An arginine in an exposed loop marks the site explored here on the YCII-related domain-containing protein from Pectobacterium. Facing it is a 92-residue minibinder. All structures and binding effects are computed rather than measured, and may be mistaken.

The target: MHEHKTAEFQVTLCLAAESARRTPCRSGYRPNHKDPVSGAYFMGQFHFDGEIAAGETTSATVTVIASAEQVDTLSRVGTWTLWEGPHYIGYVTLNQ

The starting binder: MYKVYVKTMDGVELVAEADTKKEAVKAVKKLIKEIAPDVKVSDDPEVFVVVDDEDGGDDVYLGGEIVPDTLEFSLSLVEEQESYNFVVEYED

Here is the predicted structure of the unmutated complex.
Amino acid sequence: MHEHKTAEFQVTLCLAAESARRTPCRSGYRPNHKDPVSGAYFMGQFHFDGEIAAGETTSATVTVIASAEQVDTLSRVGTWTLWEGPHYIGYVTLNQ
Amino acid sequence: MYKVYVKTMDGVELVAEADTKKEAVKAVKKLIKEIAPDVKVSDDPEVFVVVDDEDGGDDVYLGGEIVPDTLEFSLSLVEEQESYNFVVEYED
């Protein structure tokens, strides 16, 4: 049984310069988020102003769907990676 | 029994049940074809990674990473900026 909840974080979204993504990301972006401890994927959607491209960062809000344990992990670790399948896209860091 | 969940922004939803792992994997692949009809999906139950699009610019990734005791599959629709995760777990 998977009990999941919605949580919201204020974050810095960073697209890696070597990201496989060749077009800018727009608000609403929903990549695969990777749990930094378990390696399991979870859902999260970014909201931010403007567009960002590879090598850029932006302040954003991310809404995640994750178990209570995963939300606690994300809060504690403060950073996790983003993927589109096997392709590394970048990372997220919690704002203080 | 193997249960198939999809993770979306609406939460985690049970979308299929199967008696065997192979049947569960087939169910995931069928759902992926319904979501993204142009994706080429292998019939081999041991192949979890599929990347294809007909335009060469719209990357659709059908693949996953097997974590202990769970199979995961991901589908990324790059131009739509959307992703899906499917999880297959054995549950009594």
């Amino acid at each position: 049984m998977h009990e999941h909840k919605t949580a919201e974080f204020q974050v810095t979204l960073c697209l890696a310069a070597e990201s496989a993504r060749r077009t800018p990301c727009r608000s609403g972006y929903r990549p695969n988020h990777k749990d930094p401890v378990s390696g399991a994927y979870f859902m999260g959607q970014f909201h931010f102003d403007g567009e960002i491209a590879a090598g850029e960062t932006t302040s954003a809000t991310v809404t995640v769907i994750a178990s209570a344990e995963q939300v606690d992990t994300l809060s504690r670790v403060g950073t996790w990676t983003l993927w589109e399948g096997p392709h590394y896209i970048g990372y997220v860091t919690l704002n203080q | 029994m193997y249960k198939v969940y999809v993770k979306t922004m609406d939460g985690v939803e049970l979308v299929a049940e199967a008696d065997t792992k192979k049947e569960a994997v087939k169910a995931v692949k069928k759902l992926i074809k319904e979501i993204a009809p142009d994706v080429k999906v292998s019939d081999d139950p041991e192949v979890f990674v599929v990347v294809d699009d007909e335009d060469g610019g719209d990357d659709v990734y059908l693949g996953g990473e097997i974590v202990p005791d769970t199979l995961e599959f991901s589908l990324s629709l790059v131009e739509e900026q959307e992703s899906y995760n499917f999880v297959v777990e054995y549950e009594d």

Substitutions always refer to the binder, and each variant is compared with the parent, the best design so far.

## Position 76

Ser76Lys replaces a fourth-strand serine that hydrogen-bonds to target Asn32 and rests against target Glu84. How would this variant fare against the parent? Likely far worse. No reliable pose emerges, perhaps because lysine is too long for the serine's niche. The parent stays.

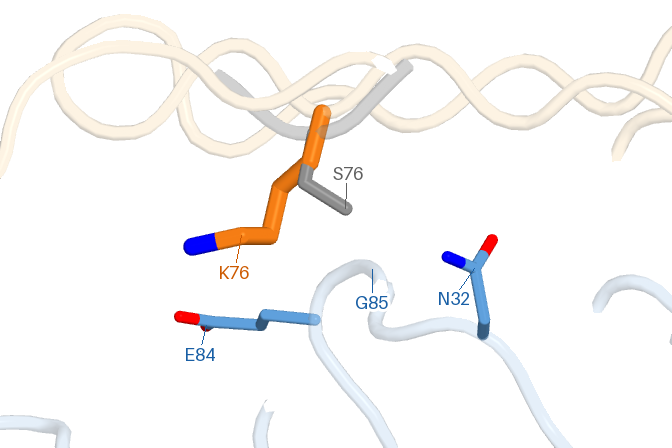
Ser76Lys, overlaid on the parent's pose near target Asn32, Glu84 and Gly85, with the old side chain gray, the new one orange and target residues blue. The close-ups each come from a single predicted structure, whose polar contacts are dashed; a bond that most other predictions lack is treated as absent in the text.

## Position 64

Gly64Phe adds a ring at a third-strand site with no steady target contact. Does the binder then bind more or less avidly? More avidly, the prediction says. Phenylalanine makes no steady contact either, but neighbouring binder Glu65 now packs against target Tyr41. The ring may steady the strand. This variant becomes the parent.

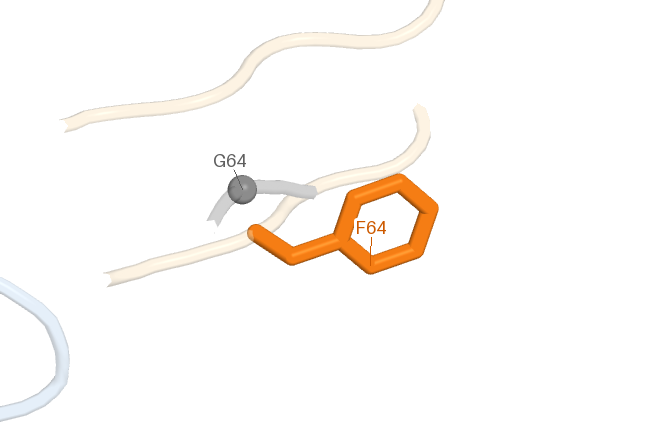
Gly64Phe, with no target residue close enough to draw.

## Positions 9, 74 and 83

Met9Leu/Ser74Asn/Ser83Asn alters a loop methionine lying across target Arg30, Met43, Gly44, Gln45, Thr63 and Ile65, and two strand serines. Ser74 grazes target Asn32 and Gly85, while Ser83 pairs with target Arg30's backbone. Is this bad news? Yes, predicted binding suffers badly.

Both asparagines hydrogen-bond to target Asn32, but leucine misses target Gly44, Thr63 and Ile65, and binder positions 81 and 83 lose backbone pairing with target Arg30. Those losses probably outweigh the gains, and the variant is dropped.

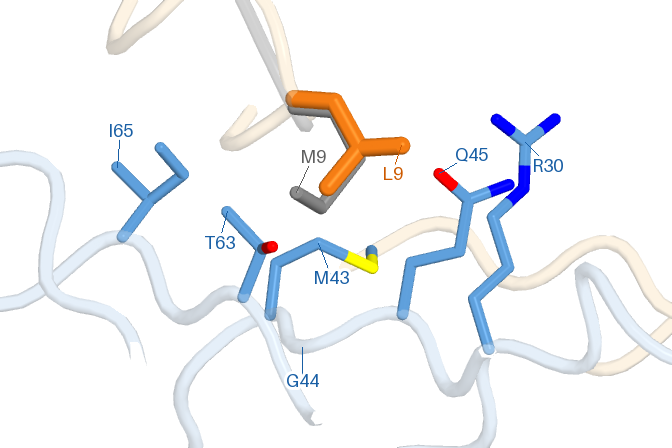
Met9Leu beside target Arg30, Met43, Gly44, Gln45, Thr63 and Ile65.

## Positions 48, 58 and 65

Phe48Pro/Asp58Pro/Glu65Asp changes a loop residue without steady contact and two acids, salt-bridged to target Arg22 and Lys34 respectively. Does it help or harm? Neither, in the model. Both bridges vanish and binder Met9 leaves target Arg30, while binder Asp65 hydrogen-bonds to target Tyr41. The bridges may be worth little, or the changes may cancel. The parent stays.

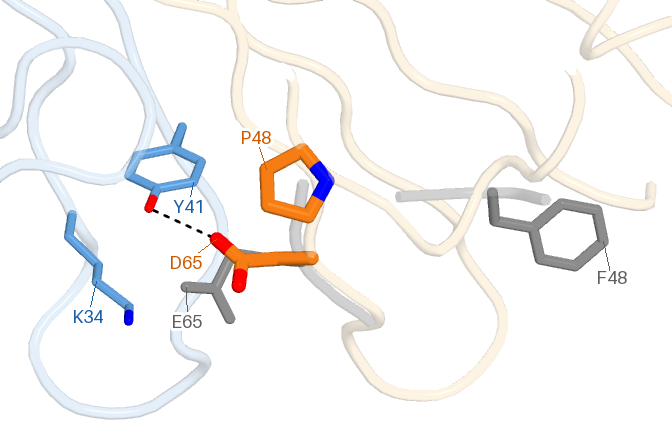
Glu65Asp and Phe48Pro, with target Lys34 and Tyr41.

## Positions 65, 83 and 89

Glu65Val/Ser83Met/Glu89Ile replaces the acid touching target Lys34 and Tyr41, the serine bonded to target Arg30, and a glutamate brushing target Met1. How would these greasier strands fare? Far worse, by prediction, with no dependable pose. Methionine may crowd the backbone pairing, though no substitution is tested alone. None is kept.

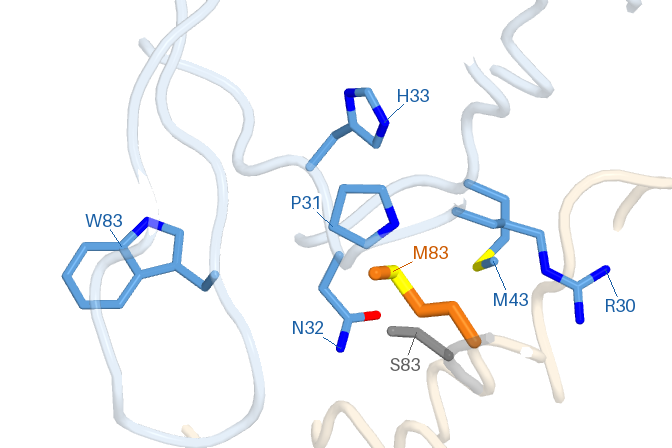
Ser83Met overlaid on the parent's pose, near target Arg30, Pro31, Asn32 and Met43.

## Position 82

Glu82Phe replaces a fifth-strand glutamate that packs and forms a salt bridge with target Arg30. Is binding more or less avid? Less, the model suggests. The ring still lies against the arginine but cannot balance its charge, the likely cost. Binder Glu65 also slips off target Tyr41. The glutamate stays.

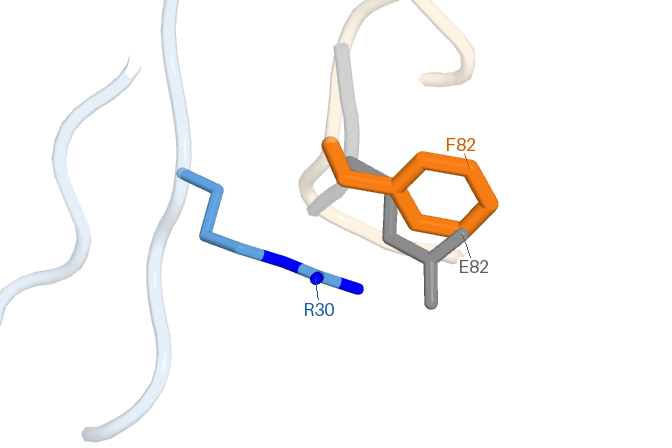
Glu82Phe beside target Arg30.

## Positions 61, 65 and 72

Tyr61Ala/Glu65Asp/Glu72Ser shortens strand residues that touch, in order, target Glu84 and His87, Lys34 and Tyr41, and Ala40. Is the trimming bad news? No, predicted binding rises. Alanine still touches target Glu84, while aspartate and serine only graze target Tyr41. Contacts thin out elsewhere too, so they do not explain the gain. All three substitutions enter the parent.

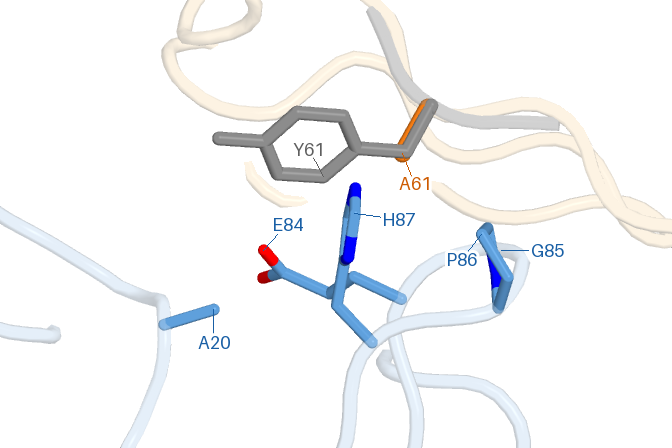
Tyr61Ala near target Glu84, Gly85, Pro86 and His87.

## Position 29

Lys29Arg changes a helix residue with no steady target contact. Does it help or harm? Neither, as computed. Arginine keeps the charge and likewise stays off the target, so little effect is expected. Lysine remains.

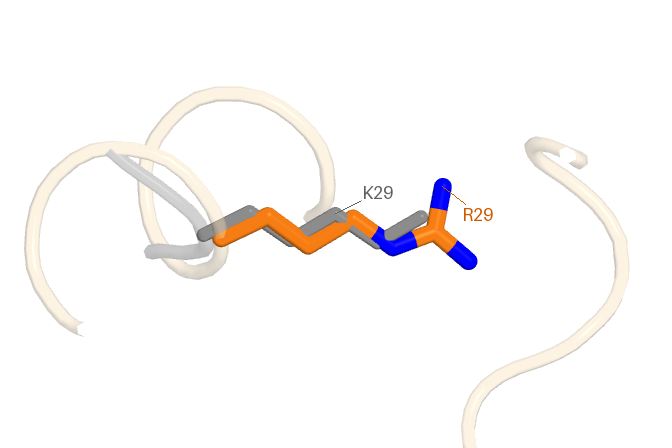
Lys29Arg, with no target residue close enough to draw.

## Positions 11, 74 and 85

Gly11Tyr/Ser74Lys/Asn85Ile replaces a loop glycine grazing target Ile65 and two strand residues packed against target Tyr41. How would this variant compare? Likely far worse. Tyrosine finds no steady partner, although lysine now packs against target Asn32 and Gly85, and isoleucine against target Phe42 and Met43. The added contacts do not explain the fall, but losing glycine might strain the loop. The parent stays.

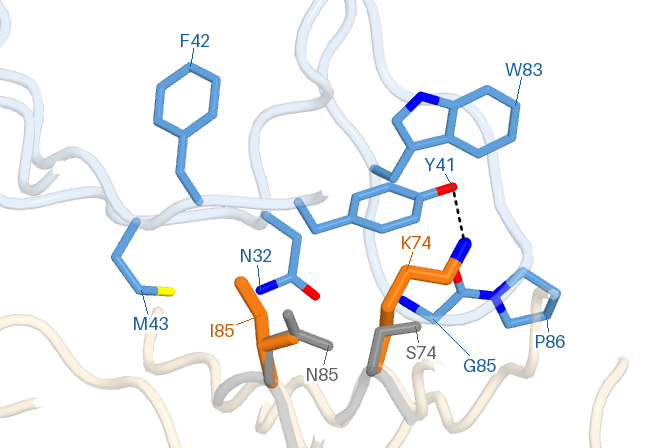
Ser74Lys and Asn85Ile near target Asn32, Tyr41, Phe42, Met43 and Gly85.

## Positions 9, 74 and 75

Met9Phe/Ser74Phe/Leu75Arg changes the methionine spanning the patch around target Met43, the serine on target Tyr41, and a leucine brushing target Asn32. Is binding more or less avid? Much less, by prediction, and the pose becomes uncertain. The rigid rings may not fit, or arginine may disturb the binder's fold. The variant is dropped.

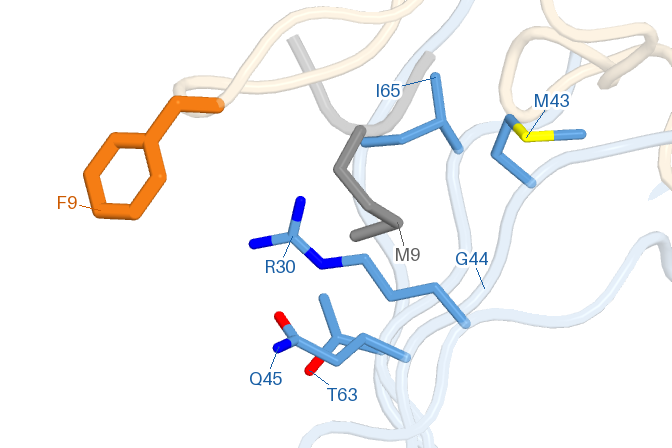
Met9Phe overlaid on the parent's pose, near target Arg30, Met43, Gln45 and Ile65.

## Positions 8, 39 and 57

Thr8Ser/Val39Phe/Gly57Asn alters three loop residues, of which only Thr8 even grazes the target, at Met43 and Ile65. Is this bad news? No, modelled binding improves. The new residues engage the target no more than the old. Binder Ser76 regains its hydrogen bond to target Asn32, while binder Met9 leaves target Thr63 and binder Ala61 loosens from target Glu84. The benefit is probably indirect, and all three substitutions are carried forward.

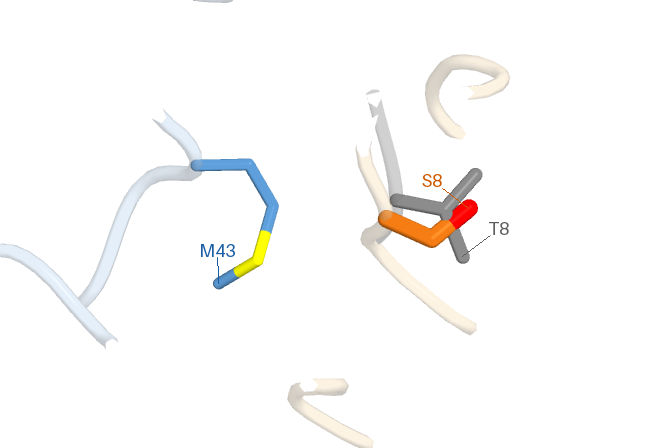
Thr8Ser beside target Met43.

## Positions 7, 57 and 81

Lys7His/Asn57Val/Gln81Leu replaces a lysine bonded to target Tyr41's backbone, an asparagine without steady contact, and a glutamine nestled against target Cys25, Arg26 and Tyr29. Does it help or harm? It is predicted to harm greatly, leaving no trustworthy pose. Leucine cannot copy glutamine's side-chain bond to target Arg26's backbone, and histidine lacks lysine's reach. Either could matter. The parent stays.

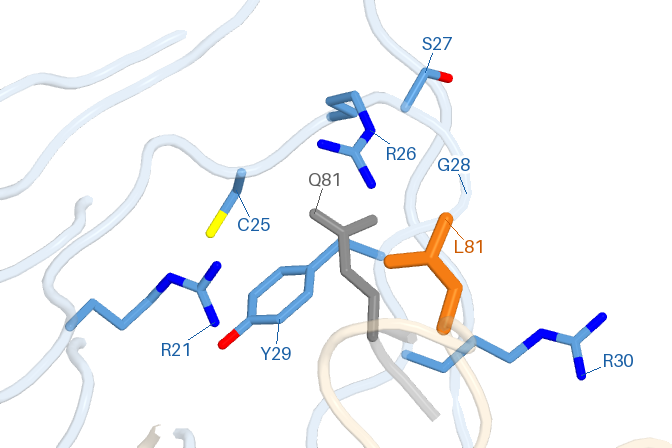
Gln81Leu near target Cys25, Arg26, Tyr29 and Arg30.

## Positions 78, 85 and 91

Val78Phe/Asn85Ala/Glu91Asp changes a loop valine whose backbone bonds to target Arg21, the asparagine on target Tyr41, and a glutamate brushing target Met1. How would it fare? Likely far worse.

Phenylalanine packs against target Glu84 and the Arg21 bond disappears. Alanine barely reaches the target, aspartate loses touch, and binder Ser76 releases target Asn32. New bonds from binder Asp65 to target Lys34 and Tyr41 apparently cannot compensate, so nothing is kept.

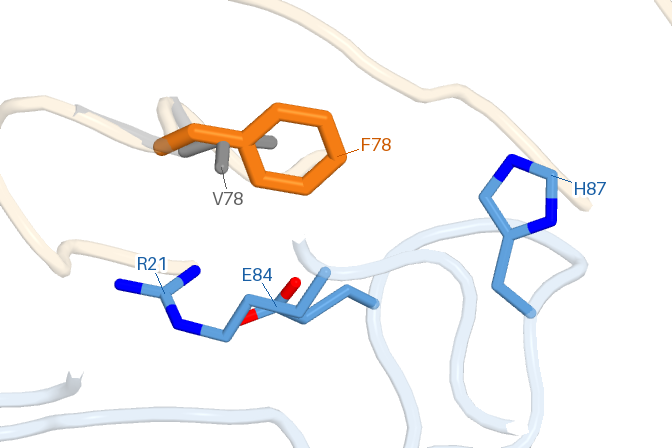
Val78Phe near target Arg21, Glu84 and His87.

## Position 79

Glu79Asp shortens a loop residue whose backbone hydrogen-bonds to target Arg26. Is binding more or less avid? Apparently neither, as predicted binding holds level. The bond survives, presumably because it does not depend on side-chain length. The parent stays.

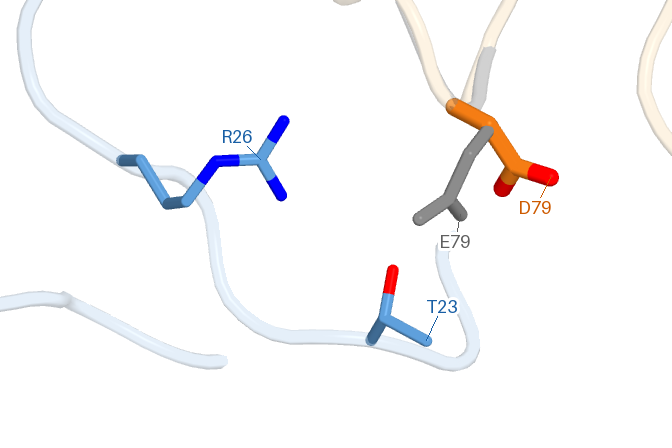
Glu79Asp near target Thr23 and Arg26.

## Positions 15, 48 and 73

Val15Ala/Phe48Pro/Phe73Tyr changes two strand residues and a loop residue, none in steady contact with the target. Is this bad news? No, the prediction is neutral. The replacements also stay clear. Binder Ser74 gains a bond to target Gly85's backbone as binder Ser76 loses its bond to target Asn32, possibly an even trade. The parent stays.

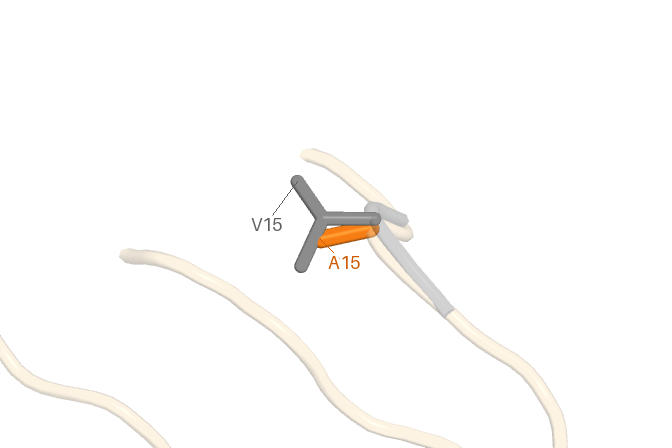
Val15Ala, with no target residue close enough to draw.

## Positions 9, 10 and 89

Met9Gln/Asp10Glu/Glu89Pro replaces the broadly packed methionine and two acids grazing target Ile65 and Met1 respectively. Does it help or harm? It harms predicted binding severely. Glutamine touches only target Arg30, the other replacements make no steady contact, and binder Tyr84 loses its backbone bond to target Asn32, despite some new contacts elsewhere. A polar amide probably suits the partly greasy patch poorly, and proline may disrupt the fifth strand. The variant is dropped.

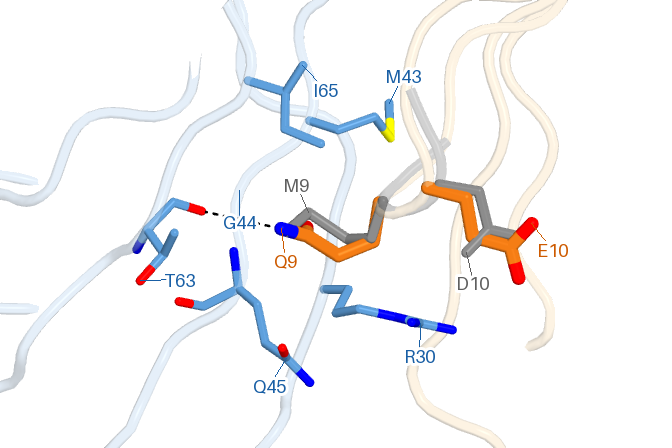
Met9Gln and Asp10Glu near target Arg30, Met43, Gln45 and Ile65.

## Positions 57, 61 and 83

Asn57Val/Ala61Asn/Ser83Thr changes an asparagine without steady contact, an alanine skimming target Glu84 through His87, and the serine bonded to target Arg30 and packed on target Pro31. How would it compare? Likely far worse.

Valine reaches target Ala20, Arg22 and His87, and the new asparagine bonds to that histidine. Threonine keeps the Arg30 bonds but trades target Pro31 for Asn32 and Met43. Binder Lys7, Val12 and Ser76 lose their holds on target Tyr41, His4 and Asn32, suggesting a shifted pose that new bonds cannot redeem. The parent stays.

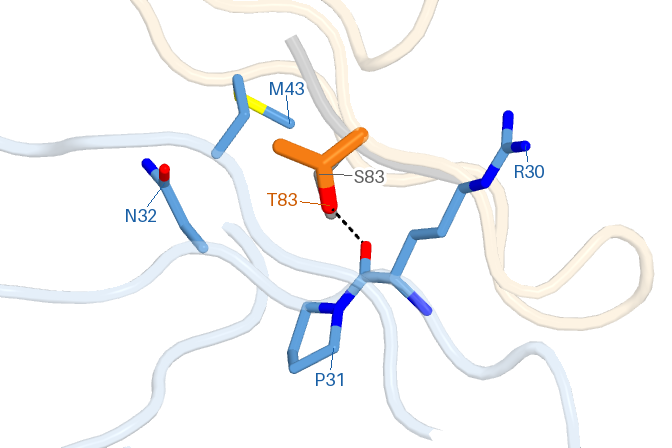
Ser83Thr near target Arg30, Pro31, Asn32 and Met43.

## What the target wants

The best design carries Thr8Ser/Val39Phe/Gly57Asn/Tyr61Ala/Gly64Phe/Glu65Asp/Glu72Ser. It is predicted to bind far better than the starting binder, with a confidently modelled interface.

Its sequence: MYKVYVKSMDGVELVAEADTKKEAVKAVKKLIKEIAPDFKVSDDPEVFVVVDDEDGNDDVALGFDIVPDTLSFSLSLVEEQESYNFVVEYED

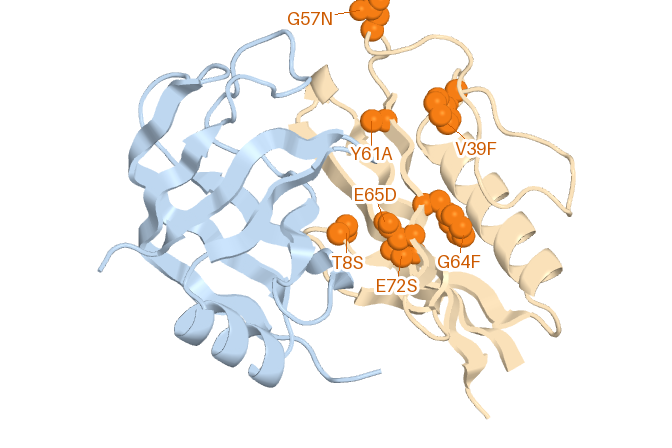
The final complex, with the target pale blue, the binder pale orange and side chains that differ from the start as orange spheres.

The predictions favor a binder whose backbone follows the target's Arg21 to Asn32 stretch, bonding through binder positions 78, 79, 81, 83 and 84. Along this edge they favor glutamine at 81, an acid at 82 for target Arg30, and small serines at 76 and 83. Target Tyr41 is met by binder Lys7, Ser74 and Asn85, while the patch around target Met43 appears to suit flexible, nonpolar methionine at binder position 9.

The predictions argue against lysine at binder position 76 and phenylalanine at 82. Replacing binder Met9, Ser74, Ser83 or Asn85 also looks risky, though each was changed only alongside other residues. Extra contacts alone are a poor guide: the modelled gains come from keeping this core and adjusting residues around or away from it.